# Mutating a minibinder against a TIM barrel protein

The target is a TIM barrel protein from Pseudarthrobacter psychrotolerans.

Target sequence: MFGYYSTPDICLDTGHLQIGGTDPLELVREFASRVGHAHLKDVNADLAGQVGRGECGFTDGVKAGMFVPLGQGDCRIAEIVAELQTVKYAGWYVMEQDTILSAEPEGEGPAGDVRASADFLLGL

Starting binder: QELERIREALRKAKSKEEVRKIIAEALKKLPPYGRSPGKPMSIFLGINKANNENPFFMTEEEFEKAYQ

Modelled complex:
Amino acid sequence: MFGYYSTPDICLDTGHLQIGGTDPLELVREFASRVGHAHLKDVNADLAGQVGRGECGFTDGVKAGMFVPLGQGDCRIAEIVAELQTVKYAGWYVMEQDTILSAEPEGEGPAGDVRASADFLLGL
Amino acid sequence: QELERIREALRKAKSKEEVRKIIAEALKKLPPYGRSPGKPMSIFLGINKANNENPFFMTEEEFEKAYQ
């Protein structure tokens, strides 16, 4: 069901880009008008770099806390959203919070991270 | 059942403050995604900032179907 189709859409996955060695903000600054889907993840750049260079496994990175709440990592999510707003991006921002626990969490656990991410994104 | 109740509450919410409260309560009531140690846990929440649509909780299955 496509009522309009004039350019290829990019699925922007900020966490995957960072792990793969691509700066997601720089990509958005060049290609913002082509972004059709925004899949927001934030990461610790040091851990993402270690995973991307093969210095540790992806699962090891996740366990070490590579994925963090939006706004608390190094992907510069606020700036990415601002760039997309500048080009009047009308699509959805889908946030994903990934974690691997060594034990059942105490307190809120990952739910607290999701709440923090949602609050951050709603506030932009 | 519980997810649909939360989705309906979000659809009816009239303010960002009400939306935040519903999300906070939902995260207390929904089973934690990825409760098993050693497995990835993913929670998907859609937010549209270009219109007045309220946030939408997605299952992993719904997310994969929409964004494959």

All structures and all changes in binding described here are computed, and none has been checked by experiment.

## The first strand and nearby loops

What do P40R and M41E do together? The binder's loop residue Pro40 grazes target Thr99 and Ile100, while Met41, on its first strand, makes a backbone hydrogen bond to target Thr99 and packs against Leu101.

Result: Predicted affinity is higher, and this mutant becomes the running best. Arg40 forms a salt bridge with target Asp98 and rests on Ile100, though it lies near the target's positive Lys41. Glu41 keeps the backbone bond but leaves Leu101. The new charge pair may explain the gain.

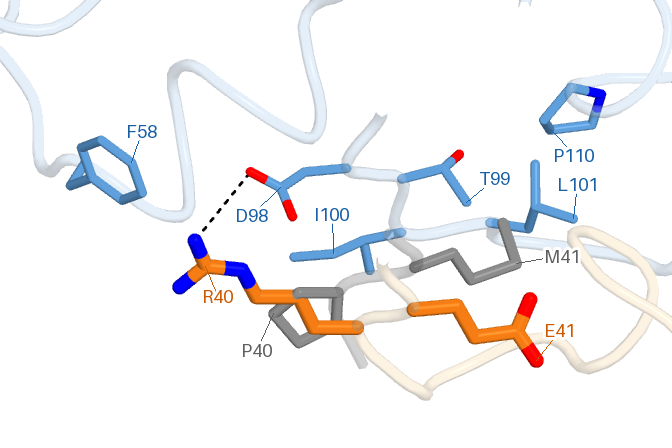
P40R and M41E near target Asp98, Thr99, Ile100 and Leu101, with old side chains gray, new ones orange and target residues blue. Dashes in these pictures mark polar contacts in a single prediction; the description keeps to bonds found in a majority of the models.

How does the binder respond to F44R, N48P and K49R? On the first strand, Phe44 covers target Val94 and Glu96, and Asn48 touches Trp92 and bonds to the Ala90 backbone. Lys49, just beyond, packs against target Val81, Tyr93 and Leu124 and bonds to the backbones of Leu121 and Leu124.

Result: Computed binding goes down sharply. Arg44 gains a salt bridge with target Glu96 but leaves Val94, Pro48 loses the hydrogen bond, and Arg49 trades all the lysine's contacts for a bond to the Tyr89 backbone. Losing this anchorage probably outweighs the salt bridge.

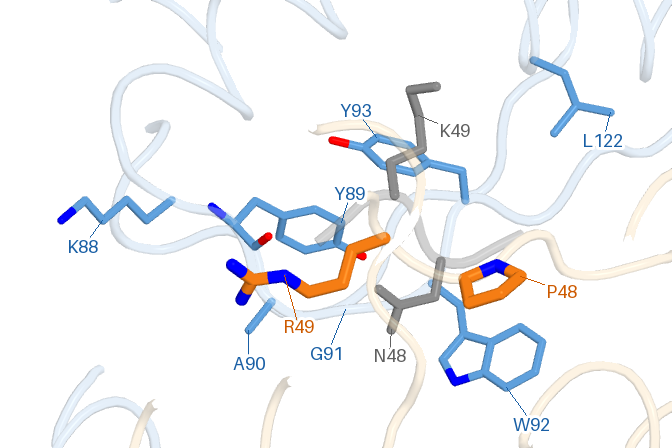
K49R and N48P near target Tyr89, Ala90, Trp92 and Tyr93.

What follows from P31K and E62D? Neither the binder's loop residue Pro31 nor Glu62, in its third helix, is in steady contact with the target.

Result: The pair is computed to be unfavorable. The new residues make no lasting contact either, and binder Tyr33 stops packing on target Thr99. Any effect is presumably indirect.

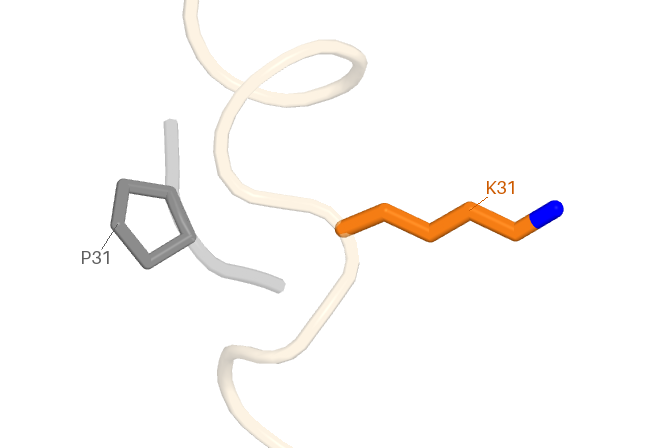
P31K, with the old binder laid onto the new pose and no target residue near enough to draw.

How do P32I and F44V fare? Binder Pro32 is a loop residue with no regular target partner, whereas Phe44 lies on target Val94 and Glu96.

Result: Predicted affinity is lower. Val44 keeps both partners and Ile32 finds none. Binder Tyr33 loses its hold on target Gln97 and Thr99, and binder Glu60 nears the like-charged target Glu96. Either shift could contribute.

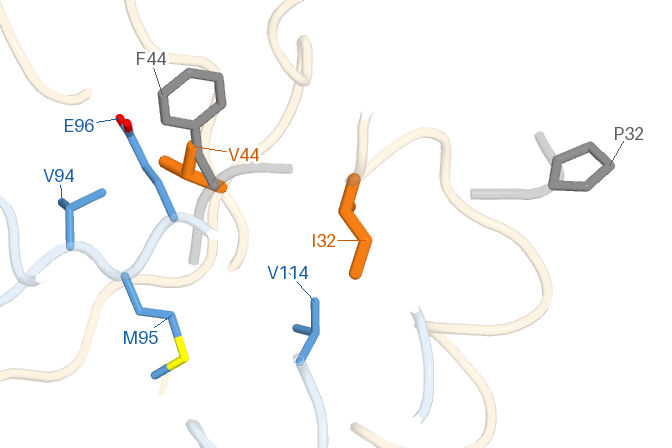
F44V and P32I, with target Val94, Met95, Glu96 and Val114.

## The central strand pairing and flanking helices

What happens with A24S, Y33N, F44V and L45Y? Ala24, in the binder's second helix, brushes target Arg115. Loop residue Tyr33 bonds to the target's Gln97 backbone and packs on Gln97, Thr99, Pro110, Ala111 and Val114. Phe44 covers target Val94 and Glu96, and Leu45 pairs with Met95 through the backbone and packs against it.

Result: Computed binding falls steeply, and the binder cannot be placed reliably. Removing the well-connected Tyr33 ring and adding bulk at 45 are both plausible causes.

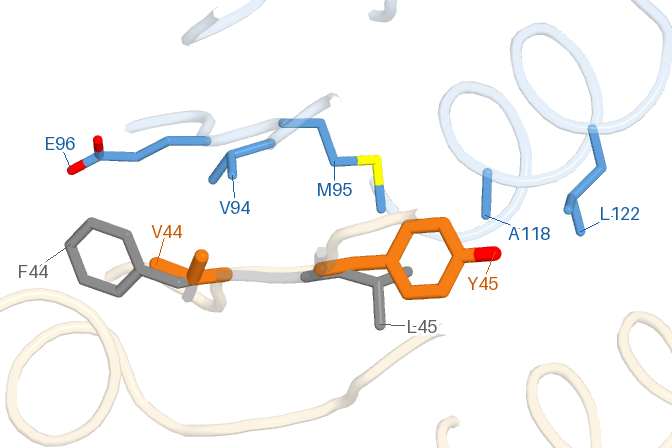
L45Y and F44V near target Val94, Met95, Glu96 and Ala118.

What about K16R, S42R, L45F and A66Q? Lys16, in the binder's second helix, bonds to the backbone of target Leu122. On the first strand, Ser42 bonds to target Asp98 and Leu45 sits on Met95. Ala66, in the third helix, has no steady partner.

Result: This set is computed to be strongly unfavorable, with no trustworthy model of the complex. An aromatic ring at 45 may crowd the pairing, although the other mutations could be responsible.

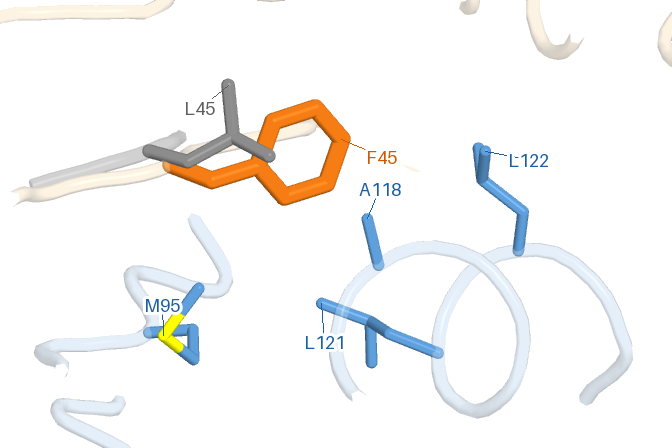
L45F among target Met95, Ala118, Leu121 and Leu122.

Where do A24T, R35Q, I47W and Q68M lead? Binder Ala24 skims target Arg115, and loop residue Arg35 forms a salt bridge with Glu104 and bonds to the backbones of Pro105 and Gly107. Ile47, on the first strand, pairs with target Tyr93 and packs on Leu121 and Leu122. The terminal Gln68 has no stable contact.

Result: Predicted affinity is essentially unchanged, so the running best stays. Trp47 keeps the backbone pairing and spreads over target Val81, Tyr93, Leu121 and Leu124, while Gln35 loses the arginine's bonds. Thr24 and Met68 touch the target only lightly. Gains and losses may cancel.

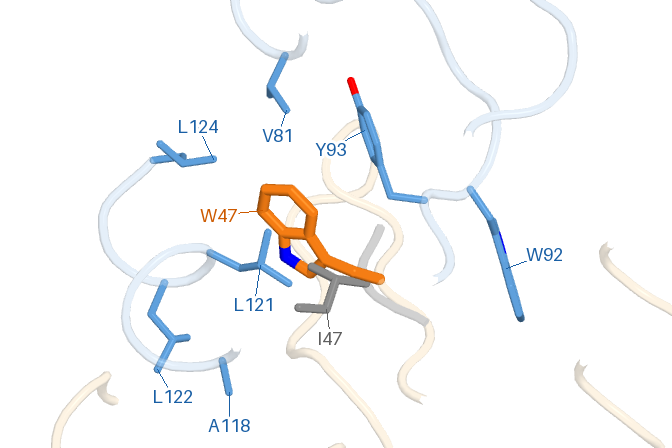
I47W beside target Val81, Tyr93, Leu121 and Leu124.

What does combining F44V with P55V do? Binder Phe44 rests on target Val94 and Glu96, and Pro55, in the second strand, just reaches target Leu122.

Result: Computed binding drops a long way. The binder's position is too uncertain for contacts to explain why.

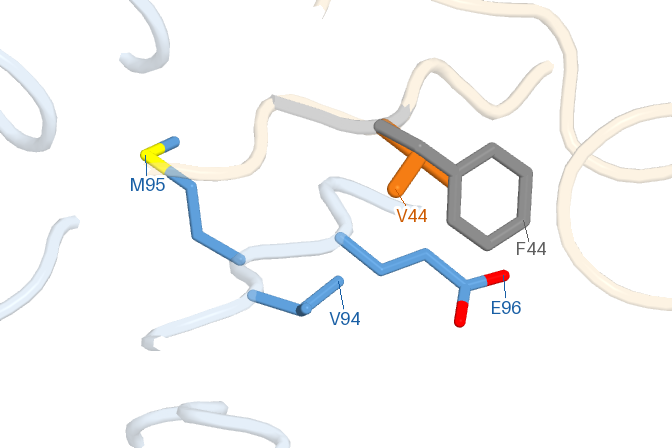
F44V beside target Val94, Met95 and Glu96.

How do P37G, F44A, N48G and K49P play out? Binder Pro37 lies against the target loop from Ser102 to Glu104, and Phe44 against Val94 and Glu96. Asn48 holds target Ala90 and Trp92, while Lys49 engages Val81, Tyr93, Leu121 and Leu124.

Result: Predicted affinity is much lower, and no dependable binding mode emerges. The mutations remove packing surface all along the interface, and proline cannot donate lysine's hydrogen bonds, so several losses probably add up.

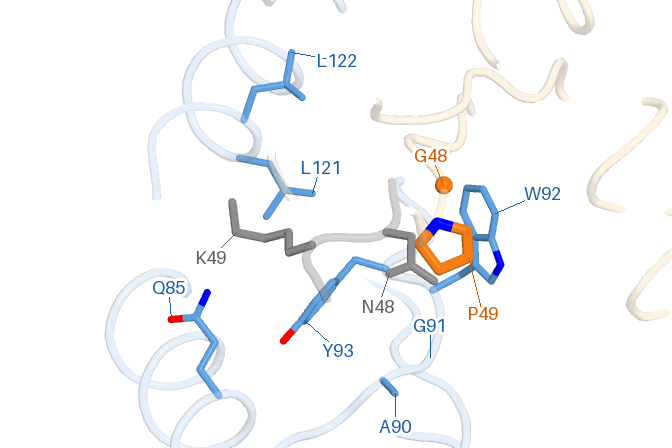
K49P and N48G, with the mutant laid onto the earlier design's pose near target Ala90, Trp92, Tyr93 and Leu121.

What is the effect of L27F, G46V and F63P? Leu27, in the binder's second helix, packs on target Ala111, Val114 and Arg115. Gly46, on the first strand, lightly touches target Trp92, Tyr93 and Val94, and Phe63, in the third helix, contacts His39 and Val94.

Result: The trio is computed to be highly unfavorable, leaving the arrangement of the complex unresolved. Proline may disrupt the third helix, and larger side chains at 27 and 46 may not fit.

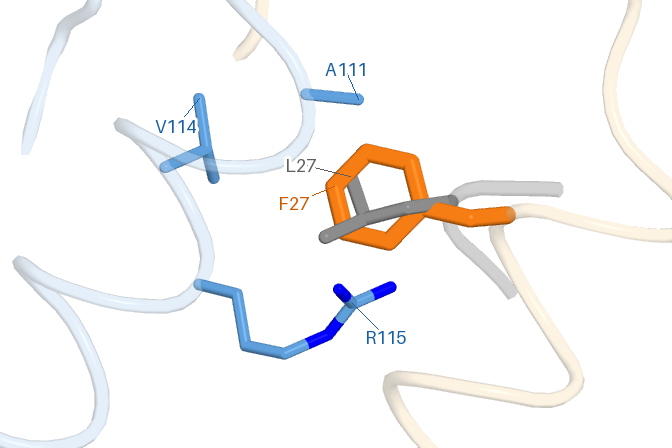
L27F facing target Ala111, Val114 and Arg115.

## The second strand and the sheet surface

What comes of R7N, V19K, N54A and P55V? Arg7, in the binder's first helix, has no steady target contact. Val19 in the second helix and Pro55 in the second strand graze target Leu122, and Asn54 grazes Trp92.

Result: Computed binding goes up, making this the running best. Val55 now packs on target Trp92, as do binder Phe63 and Tyr67, while the other new residues make no firm contact. Binder Phe56 leaves Trp92, and Phe57 replaces Phe44 and Met58 on target Val94. Better cover of the tryptophan may help, but P55V also appeared in a mutant with far lower predicted affinity, so context seems to matter.

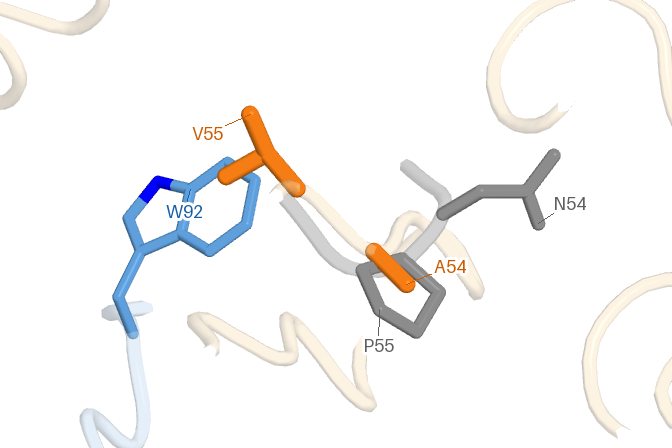
P55V and N54A near target Trp92, with the old binder laid onto the new pose.

What do A24E and A50I bring? Binder Ala24 is at the edge of contact with target Arg115, and loop residue Ala50 sits on target Ala90.

Result: Computed binding holds about level, and neither mutation is kept. Glu24 packs on Arg115 without forming a salt bridge, and Ile50 still meets Ala90. Both sites appear to have spare room.

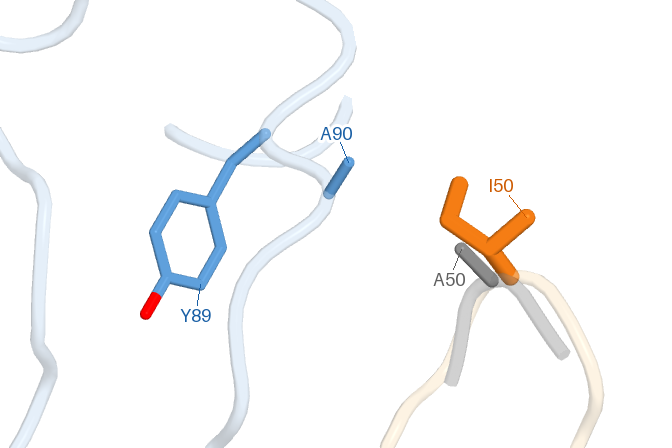
A50I next to target Tyr89 and Ala90.

How does the interface take L45M and E53P? Binder Leu45 pairs with and packs on target Met95, while Glu53, in the second strand, leans on target Trp92.

Result: Predicted affinity is far lower. Met45 keeps the pairing and also reaches target Ala118 and Leu121, but Pro53 leaves Trp92, and binder Arg20 loses its salt bridge to target Asp119. Proline may distort the strand, or methionine may shift the neighboring helix.

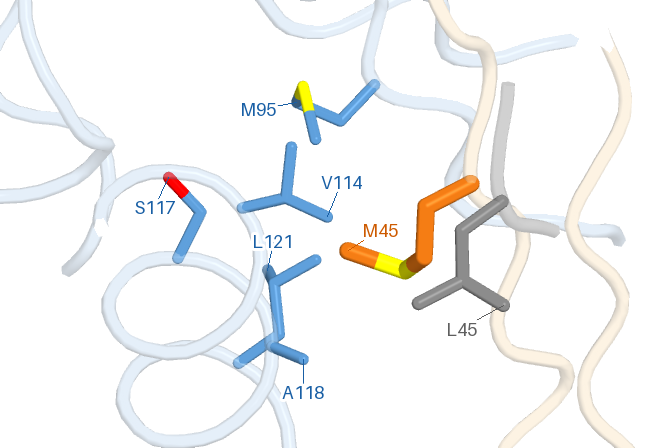
L45M among target Met95, Val114, Ala118 and Leu121.

What happens when E41Y accompanies F44V? Binder Glu41 makes a backbone bond to target Thr99, and Phe44 now packs only on Glu96.

Result: The combination is computed to be unfavorable. Tyr41 and Val44 keep those contacts and add none. Binder Phe57 leaves target Val94 and binder Glu60 approaches target Glu96, but the cause remains uncertain.

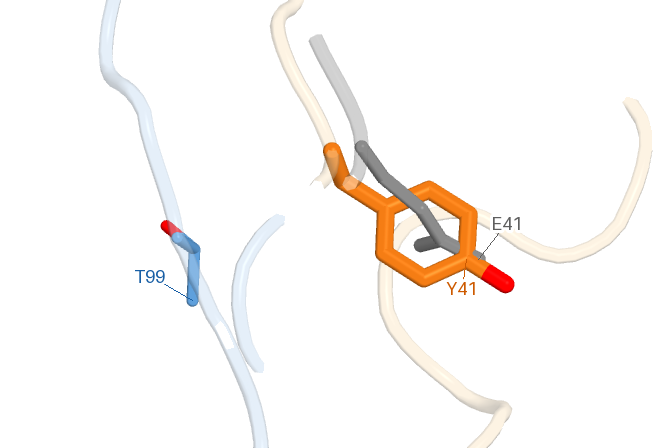
E41Y beside target Thr99.

And when F44V is paired with F56L? Binder Phe44 touches target Glu96, while Phe56, in the second strand, no longer has a steady target partner.

Result: Predicted affinity is higher, and both mutations enter the running best. Val44 stays on Glu96, Leu56 makes no contact, and binder Ser42 trades its hydrogen bond to target Asp98 for packing. The Phe57 and Glu60 shifts recur, so they cannot explain the previous mutant's decline on their own. The contacts do not explain this gain; packing within the binder may matter.

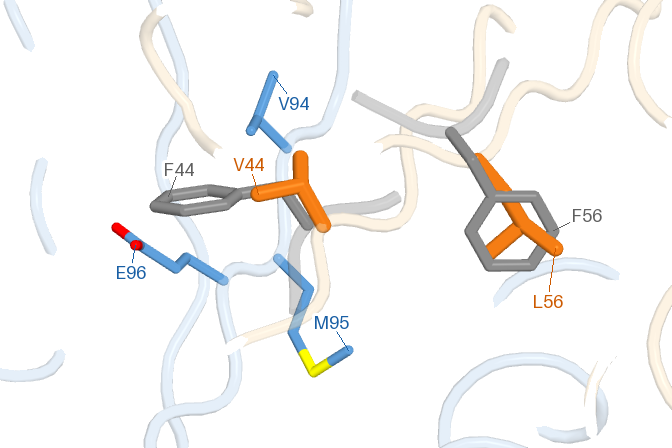
F44V and F56L, with target Val94, Met95 and Glu96.

## The loops and the second helix

What do P31K, P32I and M58L do as a group? All three are binder loop positions without lasting target contact.

Result: Computed binding goes up, and this mutant takes over as the running best. None of the new residues engages the target, and binder Arg35 even loses its hold on target Glu104 and Pro105. P31K and P32I each appeared earlier in unfavorable mutants, so the benefit may be an indirect effect of this combination.

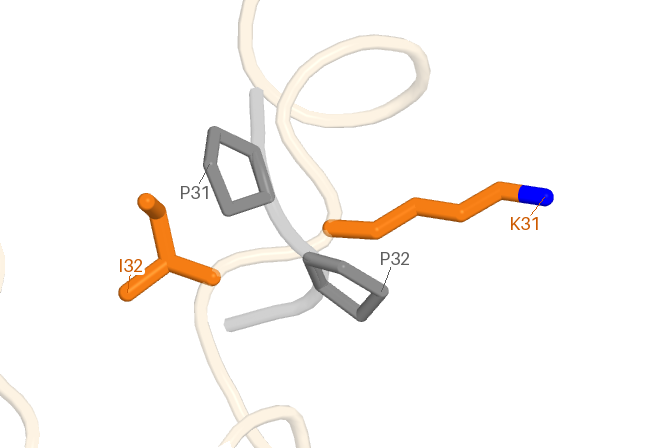
P31K and P32I, with the old binder laid onto the new pose and no target residue close enough to show.

How do K16M, I23L, I47L and E53L compare? In the binder's second helix, Lys16 brushes target Leu122 and Leu124, and Ile23 packs on Ala118. Binder Ile47 pairs with target Tyr93 and meets Leu121 and Leu122, while Glu53 rests on Trp92.

Result: Predicted affinity is lower, so the running best stands. Leu47 and Leu53 keep their contacts, but Leu23 leaves target Ala118 and, like Met16, only grazes Leu122. Binder Lys49 also loses target Val81. Looser packing may outweigh the restored bonds of binder Arg35.

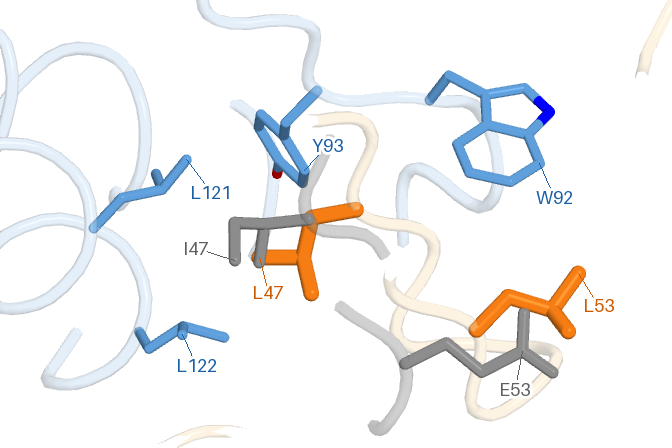
I47L and E53L near target Trp92, Tyr93, Leu121 and Leu122.

## What this target wants

The best design overall carries R7N, V19K, P31K, P32I, P40R, M41E, F44V, N54A, P55V, F56L and M58L. Its predicted affinity is far higher than the starting binder's, and its interface is modelled with confidence.

Final binder: QELERINEALRKAKSKEEKRKIIAEALKKLKIYGRSPGKRESIVLGINKANNEAVLFLTEEEFEKAYQ

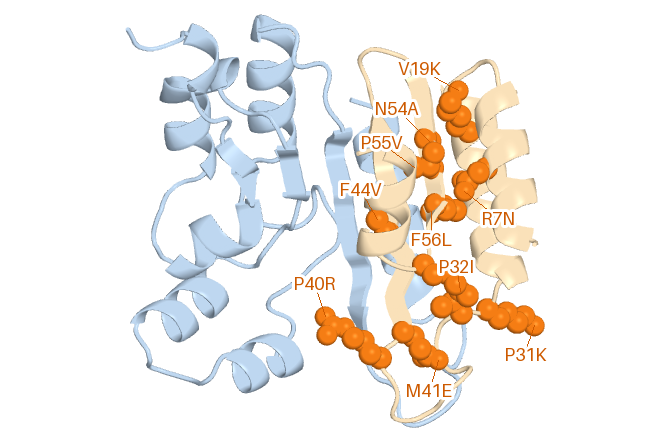
The whole final complex, with the target pale blue, the binder pale orange and side chains that differ from the start as orange spheres.

The predictions favor a binder strand whose backbone at 41, 43, 45 and 47 pairs with target Thr99, Gln97, Met95 and Tyr93. They favor aliphatic side chains at 43 and 45, with leucine at 45, and a hydrophobic residue at 47, where even tryptophan appears to fit. Binder Asn48 and Lys49 secure one end with hydrogen bonds, and Arg40 meets target Asp98 at the other.

Against the target helix, the favored designs keep binder Ile23, Leu27 and Tyr33 for packing and Arg20 for a salt bridge to Asp119. Target Trp92 is covered by binder Val55, Phe63 and Tyr67, with help from Glu53. Position 44 takes phenylalanine or valine, depending on context.

The predictions argue against prolines at 48, 49, 53 or 63, aromatic rings or methionine at 45, and replacing Tyr33 or Lys49. Each warning comes from mutants with several mutations, so none is established for a single position.